Substitutions at the interface between a minibinder and a bacterial ATPase

The target, an ATPase from a Gemmatimonadota bacterium or possibly one domain of it, has the sequence: MLADEINRAPPRTQSGLLQAMEEGEVSLDDTTFQLPQPFMVMATQNPLEHHGTYPLPESQVDRFLMRLTIGYPGESAERQILMESTKEDPWEDRIKAVLEPAQVVWFQQKVSEVEVEDSLVGYVMDIVQRTRVDARLQMGVSPRGAIGLLGASRAYALLSGRDFLVPSDVQKLAIPCLAHRILPVGAAAASHEAHEEAGAIVQDILQDVAVPV

The starting design is a minibinder of 92 residues: GDDDDDDDTTVTIRFERDDDGKAAVVIRVRDDDGDVEIVVDEIMFGQSKDNFIFAALLLRLQEEAEENNAVARLEIDGNGRFSAVLKPRARR

Folding the sequences together gives this model.
Amino acid sequence: MLADEINRAPPRTQSGLLQAMEEGEVSLDDTTFQLPQPFMVMATQNPLEHHGTYPLPESQVDRFLMRLTIGYPGESAERQILMESTKEDPWEDRIKAVLEPAQVVWFQQKVSEVEVEDSLVGYVMDIVQRTRVDARLQMGVSPRGAIGLLGASRAYALLSGRDFLVPSDVQKLAIPCLAHRILPVGAAAASHEAHEEAGAIVQDILQDVAVPV
Amino acid sequence: GDDDDDDDTTVTIRFERDDDGKAAVVIRVRDDDGDVEIVVDEIMFGQSKDNFIFAALLLRLQEEAEENNAVARLEIDGNGRFSAVLKPRARR
């Protein structure tokens, strides 16, 4: 499911999407429907568009597992993308991999089986707790954020051909999984500058927390 | 058997870079009525067990595109089949 420009959706629409993301179900009037499995929700947000927007409250943004910040395309990149989209198939020398739905479900079930040593759980918790006491932040990472980081790190390890977690998995996932969950002091929510500052603060914390061996 | 005949929609996510190294993401939705393409600078995923693999896969594809100076595409068809494509960019 794709929720394009979620910050333009009215608050009621945003709330319905969040229910689907967390519960795997949607409510219509007094009736609740179970969503098919696997169920994936992907939302887009354009922080550079300012008119007619309804920024997500920080508590609602915390319900998202991950934010991949891609960077703003330059004019030439955007032009090139538009030109390539008019071609029938520009991908003749491409490498292609295929995953069937049953393989996706199998991998999702295997994520919980990825081994995590106690020292790595402690590492995740040290990172998370540093966000809660950092003077640059008015809002630190919740327990939901810690669970999300660990789960995504396990999935990354699995896709890397491992059945155990290493510190570099956590380091890879920290900014995507945590930066949207924190709020720098004096920053306006959903601003481009708050976005970048949050990522930089997470990076600083990663550099300061002891990495287990 | 599948008795849902409205699932011929395809979603494609492309990770691209310009000459200056700036990243761009293009999301394409293709169905019976045509194509829609959206250029975005961020993607967010809901937190559930089912999204851990999807999110990790997209992050992995983004890294592969960056490391190989390549364009990456993830395609999800109406049957839920995942296809990943990595095309080396021309010299920059």

The binder's fourth strand runs between two target strands, around target residues 40–45 and 65–70. Its helix lies against a largely hydrophobic surface that includes target F107, V111, A155 and Y156, and its sixth strand pairs with the target loop at residues 95–99. All structures and effects described here are computed, by predicting each complex and assessing its interface, and none is measured. Residues belong to the binder unless identified as the target's.

Versus the running best, initially the starting design, G46A+E67R is predicted to bind better. In the fourth strand, A46 keeps the backbone hydrogen bond to target V41 and adds packing against target M21. On the helix, R67 grazes target Q80, where glutamate had no stable partner. Alanine may fill a small space and stiffen the strand, although neither substitution is tested alone. Both carry forward.

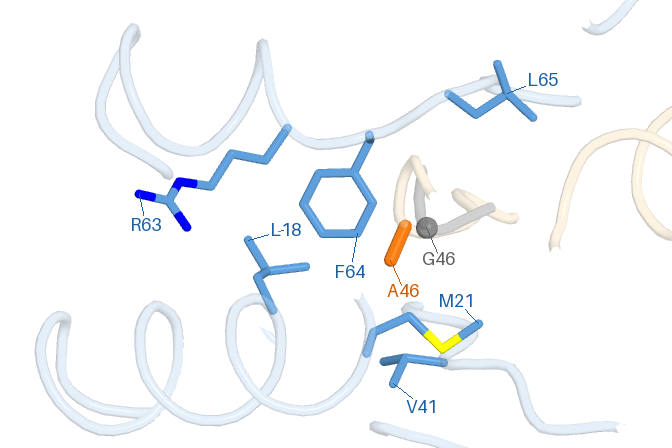
G46A near target M21 and V41, with the old side chain in gray, the new in orange and target residues in blue. These views use one predicted model apiece and draw its polar contacts as dashes; the description keeps to bonds found in a majority of the models.

The F45I+G78S candidate is modelled to bind tighter than the running best, and replaces it. I45 preserves the fourth strand's backbone bonds to target L65 and M66, but packs only against target M66, whereas phenylalanine also reached target M42 and L68. Neighbouring A46 gains packing with target V41, and loop position 78 makes no lasting contact either way. A branched side chain that favors strands may matter more here than bulk.

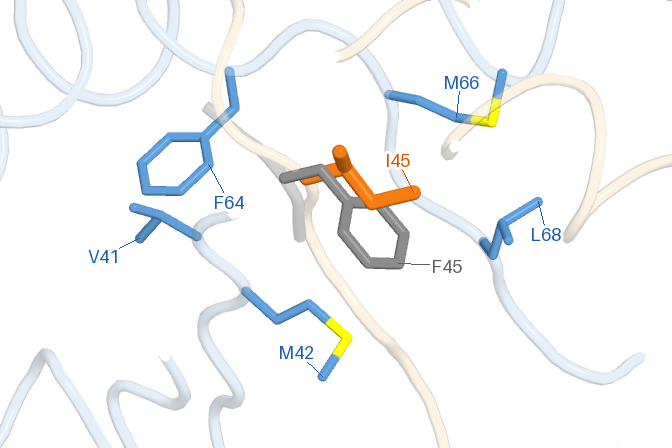
F45I among target M42, M66 and L68.

Applied to the running best, R17W+K87H is predicted to be neutral for binding. Tryptophan in the first strand loses the arginine's contact with target P73, while position 87 in the sixth strand exchanges target D89 for target R94. These contacts seem to contribute little, unless their effects cancel, and neither substitution is kept.

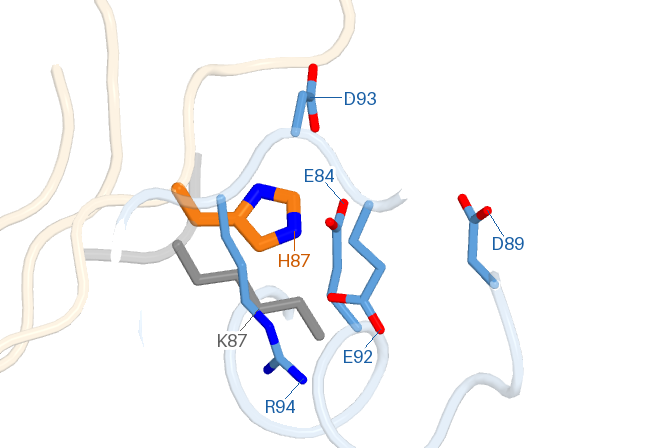
K87H beside target D89 and R94.

With A24I+I45N, computed binding worsens. Position 24, in the second strand, only brushes target I70 before and after. N45 retains the backbone bonds but no longer packs against target M66, and A46 loses its packing with target V41. The likely cost is a polar amide in hydrophobic surroundings, though the two substitutions cannot be separated. The running best stands.

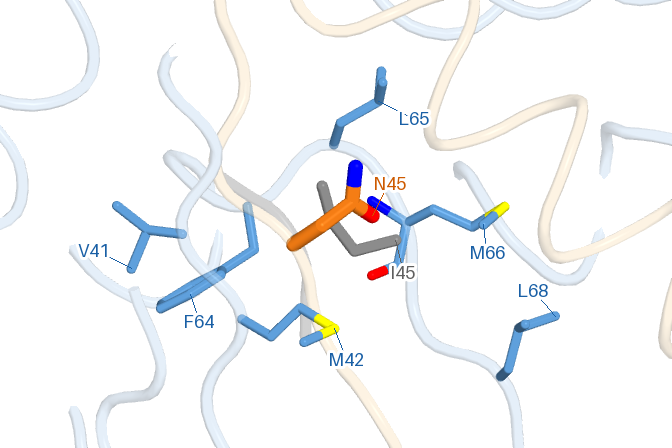
I45N among target V41, L65 and M66.

Given V25L+K49R, binding is expected to improve, and both substitutions are retained. Leucine in the second strand rests against target I70, as valine did, and neither lysine nor arginine at helix position 49 engages the target consistently. The longer hydrophobic side chain may fit more snugly, but the unchanged contacts do not explain the gain.

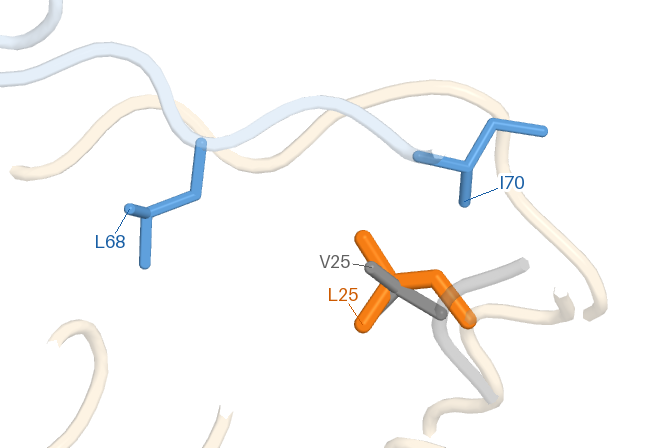
V25L beside target L68 and I70.

Q47D is predicted to leave the binder holding the target more tightly. In the loop after the fourth strand, glutamine formed hydrogen bonds to target R181 and the backbone of target R144. Aspartate forms salt bridges with both arginines and keeps the backbone bond to target R63. The pose also shifts, bringing I53 against target L159. This single substitution carries forward, and charge complementarity is its most plausible advantage.

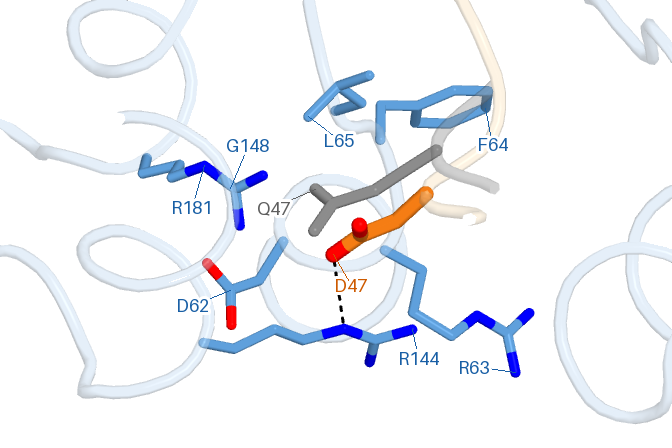
Q47D with target R63, R144 and R181.

Versus the running best, D50E+L58P+A84V+L86A is predicted to bind far worse and is discarded. Previously, helix residue L58 packed against target L68, while the backbones of D50, A84 and L86 bonded to target Q108, A97 and I95, respectively. The candidate cannot be placed reliably on the target, so its contacts are unknown. Proline could break the helix, but any of the four changes may contribute.

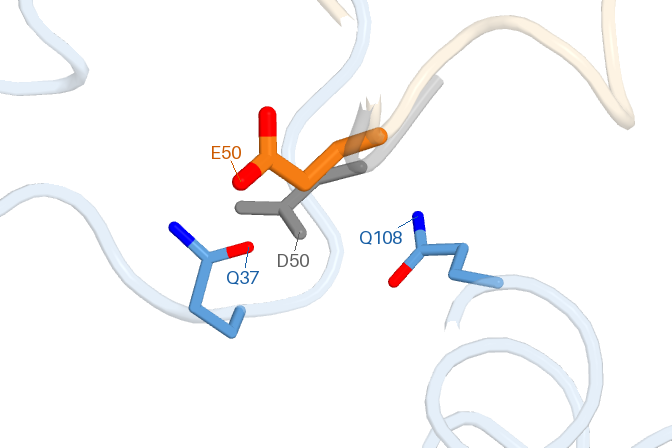
D50E with target Q37 and Q108.

The F82I+A84V candidate is modelled to bind far more weakly than the running best, which is retained. Both sixth-strand positions keep their backbone bonds, to target L99 and A97, but position 82 trades target P38 for target M40 as the binder moves. A84V has now appeared in two large losses, suggesting limited room there, although removal of the aromatic ring could equally be responsible here.

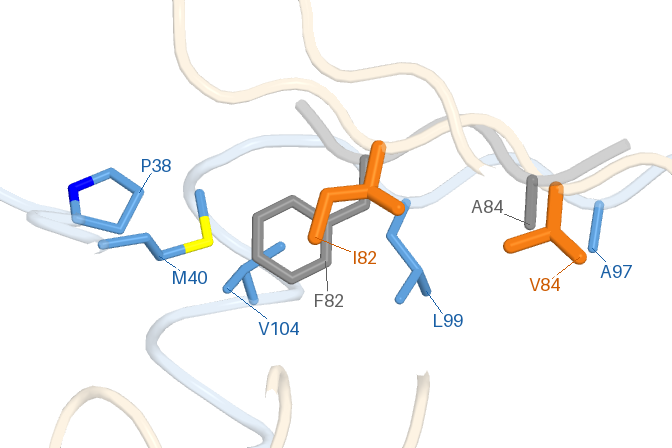
F82I+A84V near target P38, M40, A97, L99 and V104.

Applied to the running best, I13M+I43A+N69D+V85W strongly disfavors predicted binding and is dropped. In a shifted pose, strand positions 13 and 43 both move from target M40 to target M42. Loop residue D69 loses a marginal contact with target W91, and W85 meets target K96 as valine did. Shortening I43 may leave the central strand underpacked, but this combination cannot establish that.

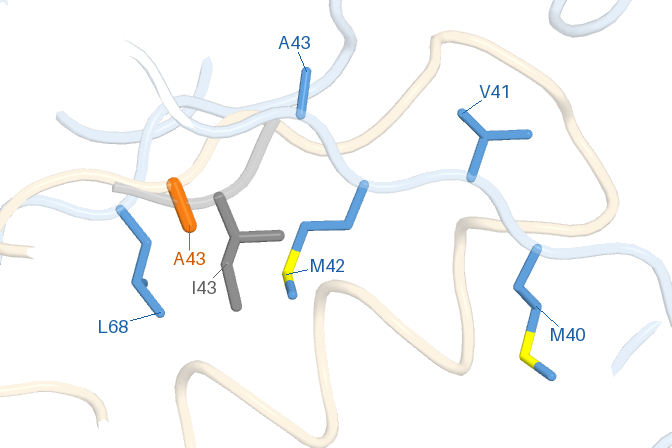
I43A among target M40, M42 and L68.

With E42S alone, computed binding holds, and the running best is unchanged. Serine in the fourth strand gives up the salt bridge to target R67, yet still contacts target R67 and T69 and keeps the backbone bond to target A43. This ion pair appears dispensable, perhaps because its attraction barely repays the cost of removing water from the charges.

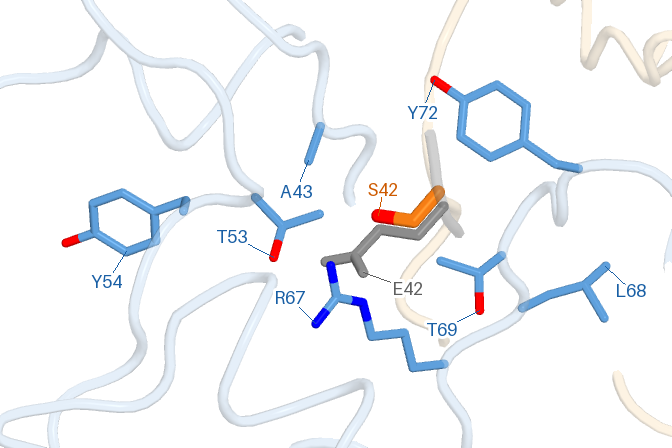
E42S beside target A43, R67 and T69.

Given M44Y+D50Y, binding is expected to be greatly diminished. Y44 keeps methionine's packing partners and adds a hydrogen bond to target R67, but its backbone partner switches from target V41 to target A43. Near the start of the helix, Y50 adds contact with target Q37, while I53 loses target L159. The bulky rings may displace the binder at a cost that outweighs the new contacts. Neither is kept.

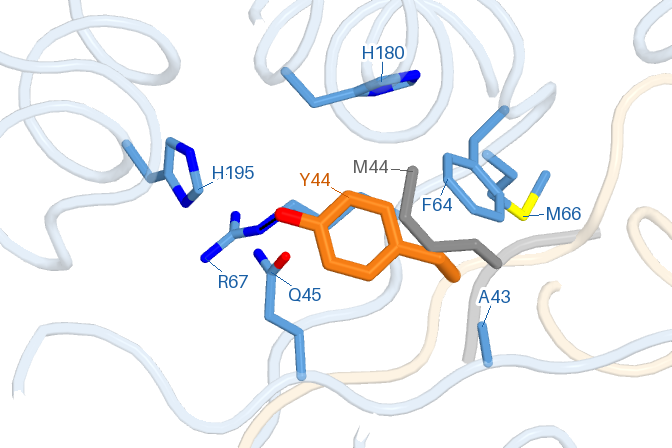
M44Y with target A43, F64, R67 and H180.

N69F+N79L is predicted to leave the binder holding the target less tightly, and is set aside. Both positions lie in loops: F69 loses the faint contact with target W91, and L79 skims target P38 as well as target P101, which asparagine already brushed. The pose shifts, and neither hydrophobic side chain finds substantial packing, so there may be little to compensate for losing asparagines, which suit turns.

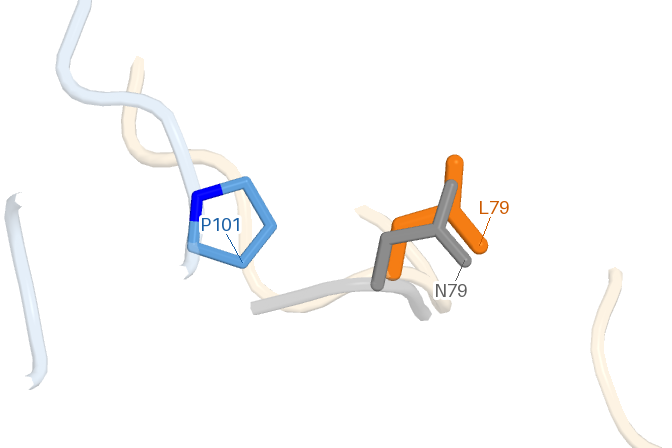
N79L near target P101.

Versus the running best, N51M is predicted to bind worse, so asparagine stays. This helix residue packed against target P38 and hydrogen-bonded to the backbone of target F39. Methionine instead lies against target M40, and the binder moves, with D47 losing its packing against target R63. The small amide probably helps to position the helix in a way that methionine cannot.

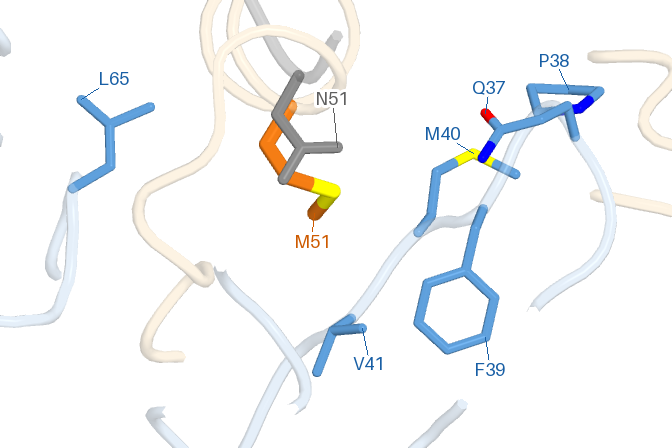
N51M beside target P38, F39 and M40.

The E42S+L59F+N68S+V85D candidate is modelled to bind tighter than the running best, and all four substitutions are adopted. On the helix, F59 keeps leucine's contacts with target L68, L173 and P176 and adds target Y156 and K172. In the adjusted pose, S42 replaces the salt bridge with hydrogen bonds to target T44 and R67. S68 gives up target W91, and D85 gives up target K96. Since E42S was neutral alone, fuller packing by F59 is an attractive explanation, though it is not isolated.

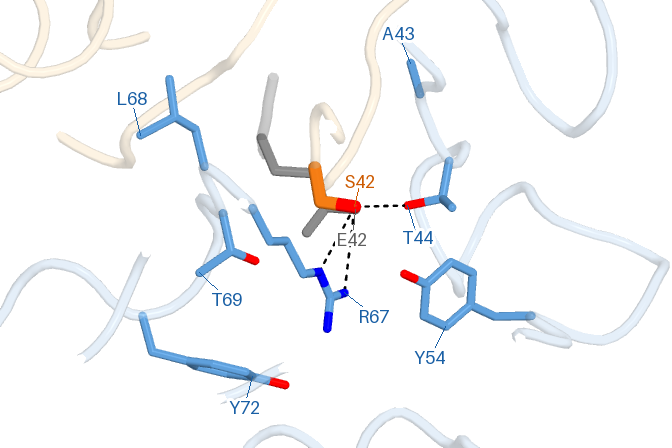
E42S with target T44, R67 and T69.

Applied to the running best, G1Q+D41E disfavors predicted binding and is not retained. The terminal residue has no stable target contact in either form. In the fourth strand, E41 reaches target H192 but loses aspartate's packing with target Q45, N46 and P47. Its backbone partner slips from target T44 to target Q45, and S42 loses its bonds to target T44. The extra methylene may pull the strand out of its preferred register.

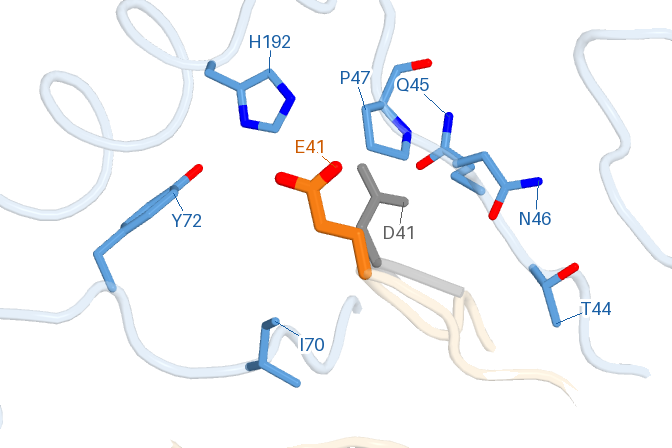
D41E near target T44, Q45, P47 and H192.

The best design overall carries V25L+E42S+F45I+G46A+Q47D+K49R+L59F+E67R+N68S+G78S+V85D. It has a confidently modelled interface and is predicted to bind far better than the starting design. Its sequence is: GDDDDDDDTTVTIRFERDDDGKAALVIRVRDDDGDVEIVVDSIMIADSRDNFIFAALLFRLQEEAERSNAVARLEIDSNGRFSADLKPRARR

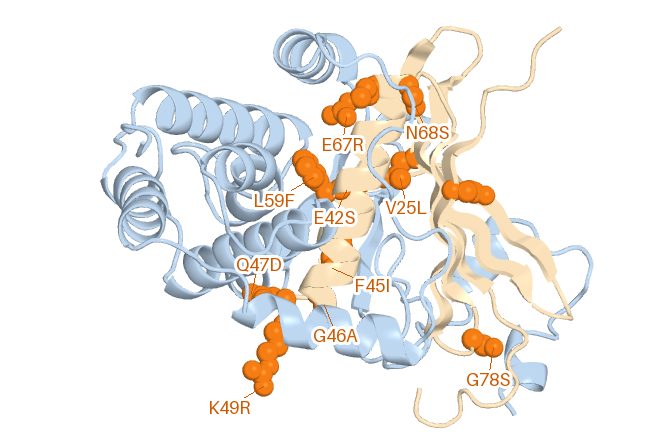
The whole final complex, with the target in pale blue, the binder in pale orange and side chains that differ from the start as orange spheres.

For this target, the predictions favor a central strand at positions 41–46 that pairs with target backbone on both sides. Its preferred pattern is a short aspartate at 41, hydrophobic isoleucine, methionine and isoleucine at 43–45, and alanine at 46, while position 42 needs no charge. The clearest single gain comes from aspartate at 47, facing target R144 and R181. The helix is favored with asparagine at 51 and a hydrophobic face that includes F52, I53 and F59, and the sixth strand with aromatic F82 and small A84.

The predictions argue against methionine at 51 and, less certainly because the changes came in combinations, against lengthening 41, shrinking 43, making 45 polar, enlarging 44, 50 or 84, placing proline in the helix, or adding hydrophobic groups at loop positions 69 and 79.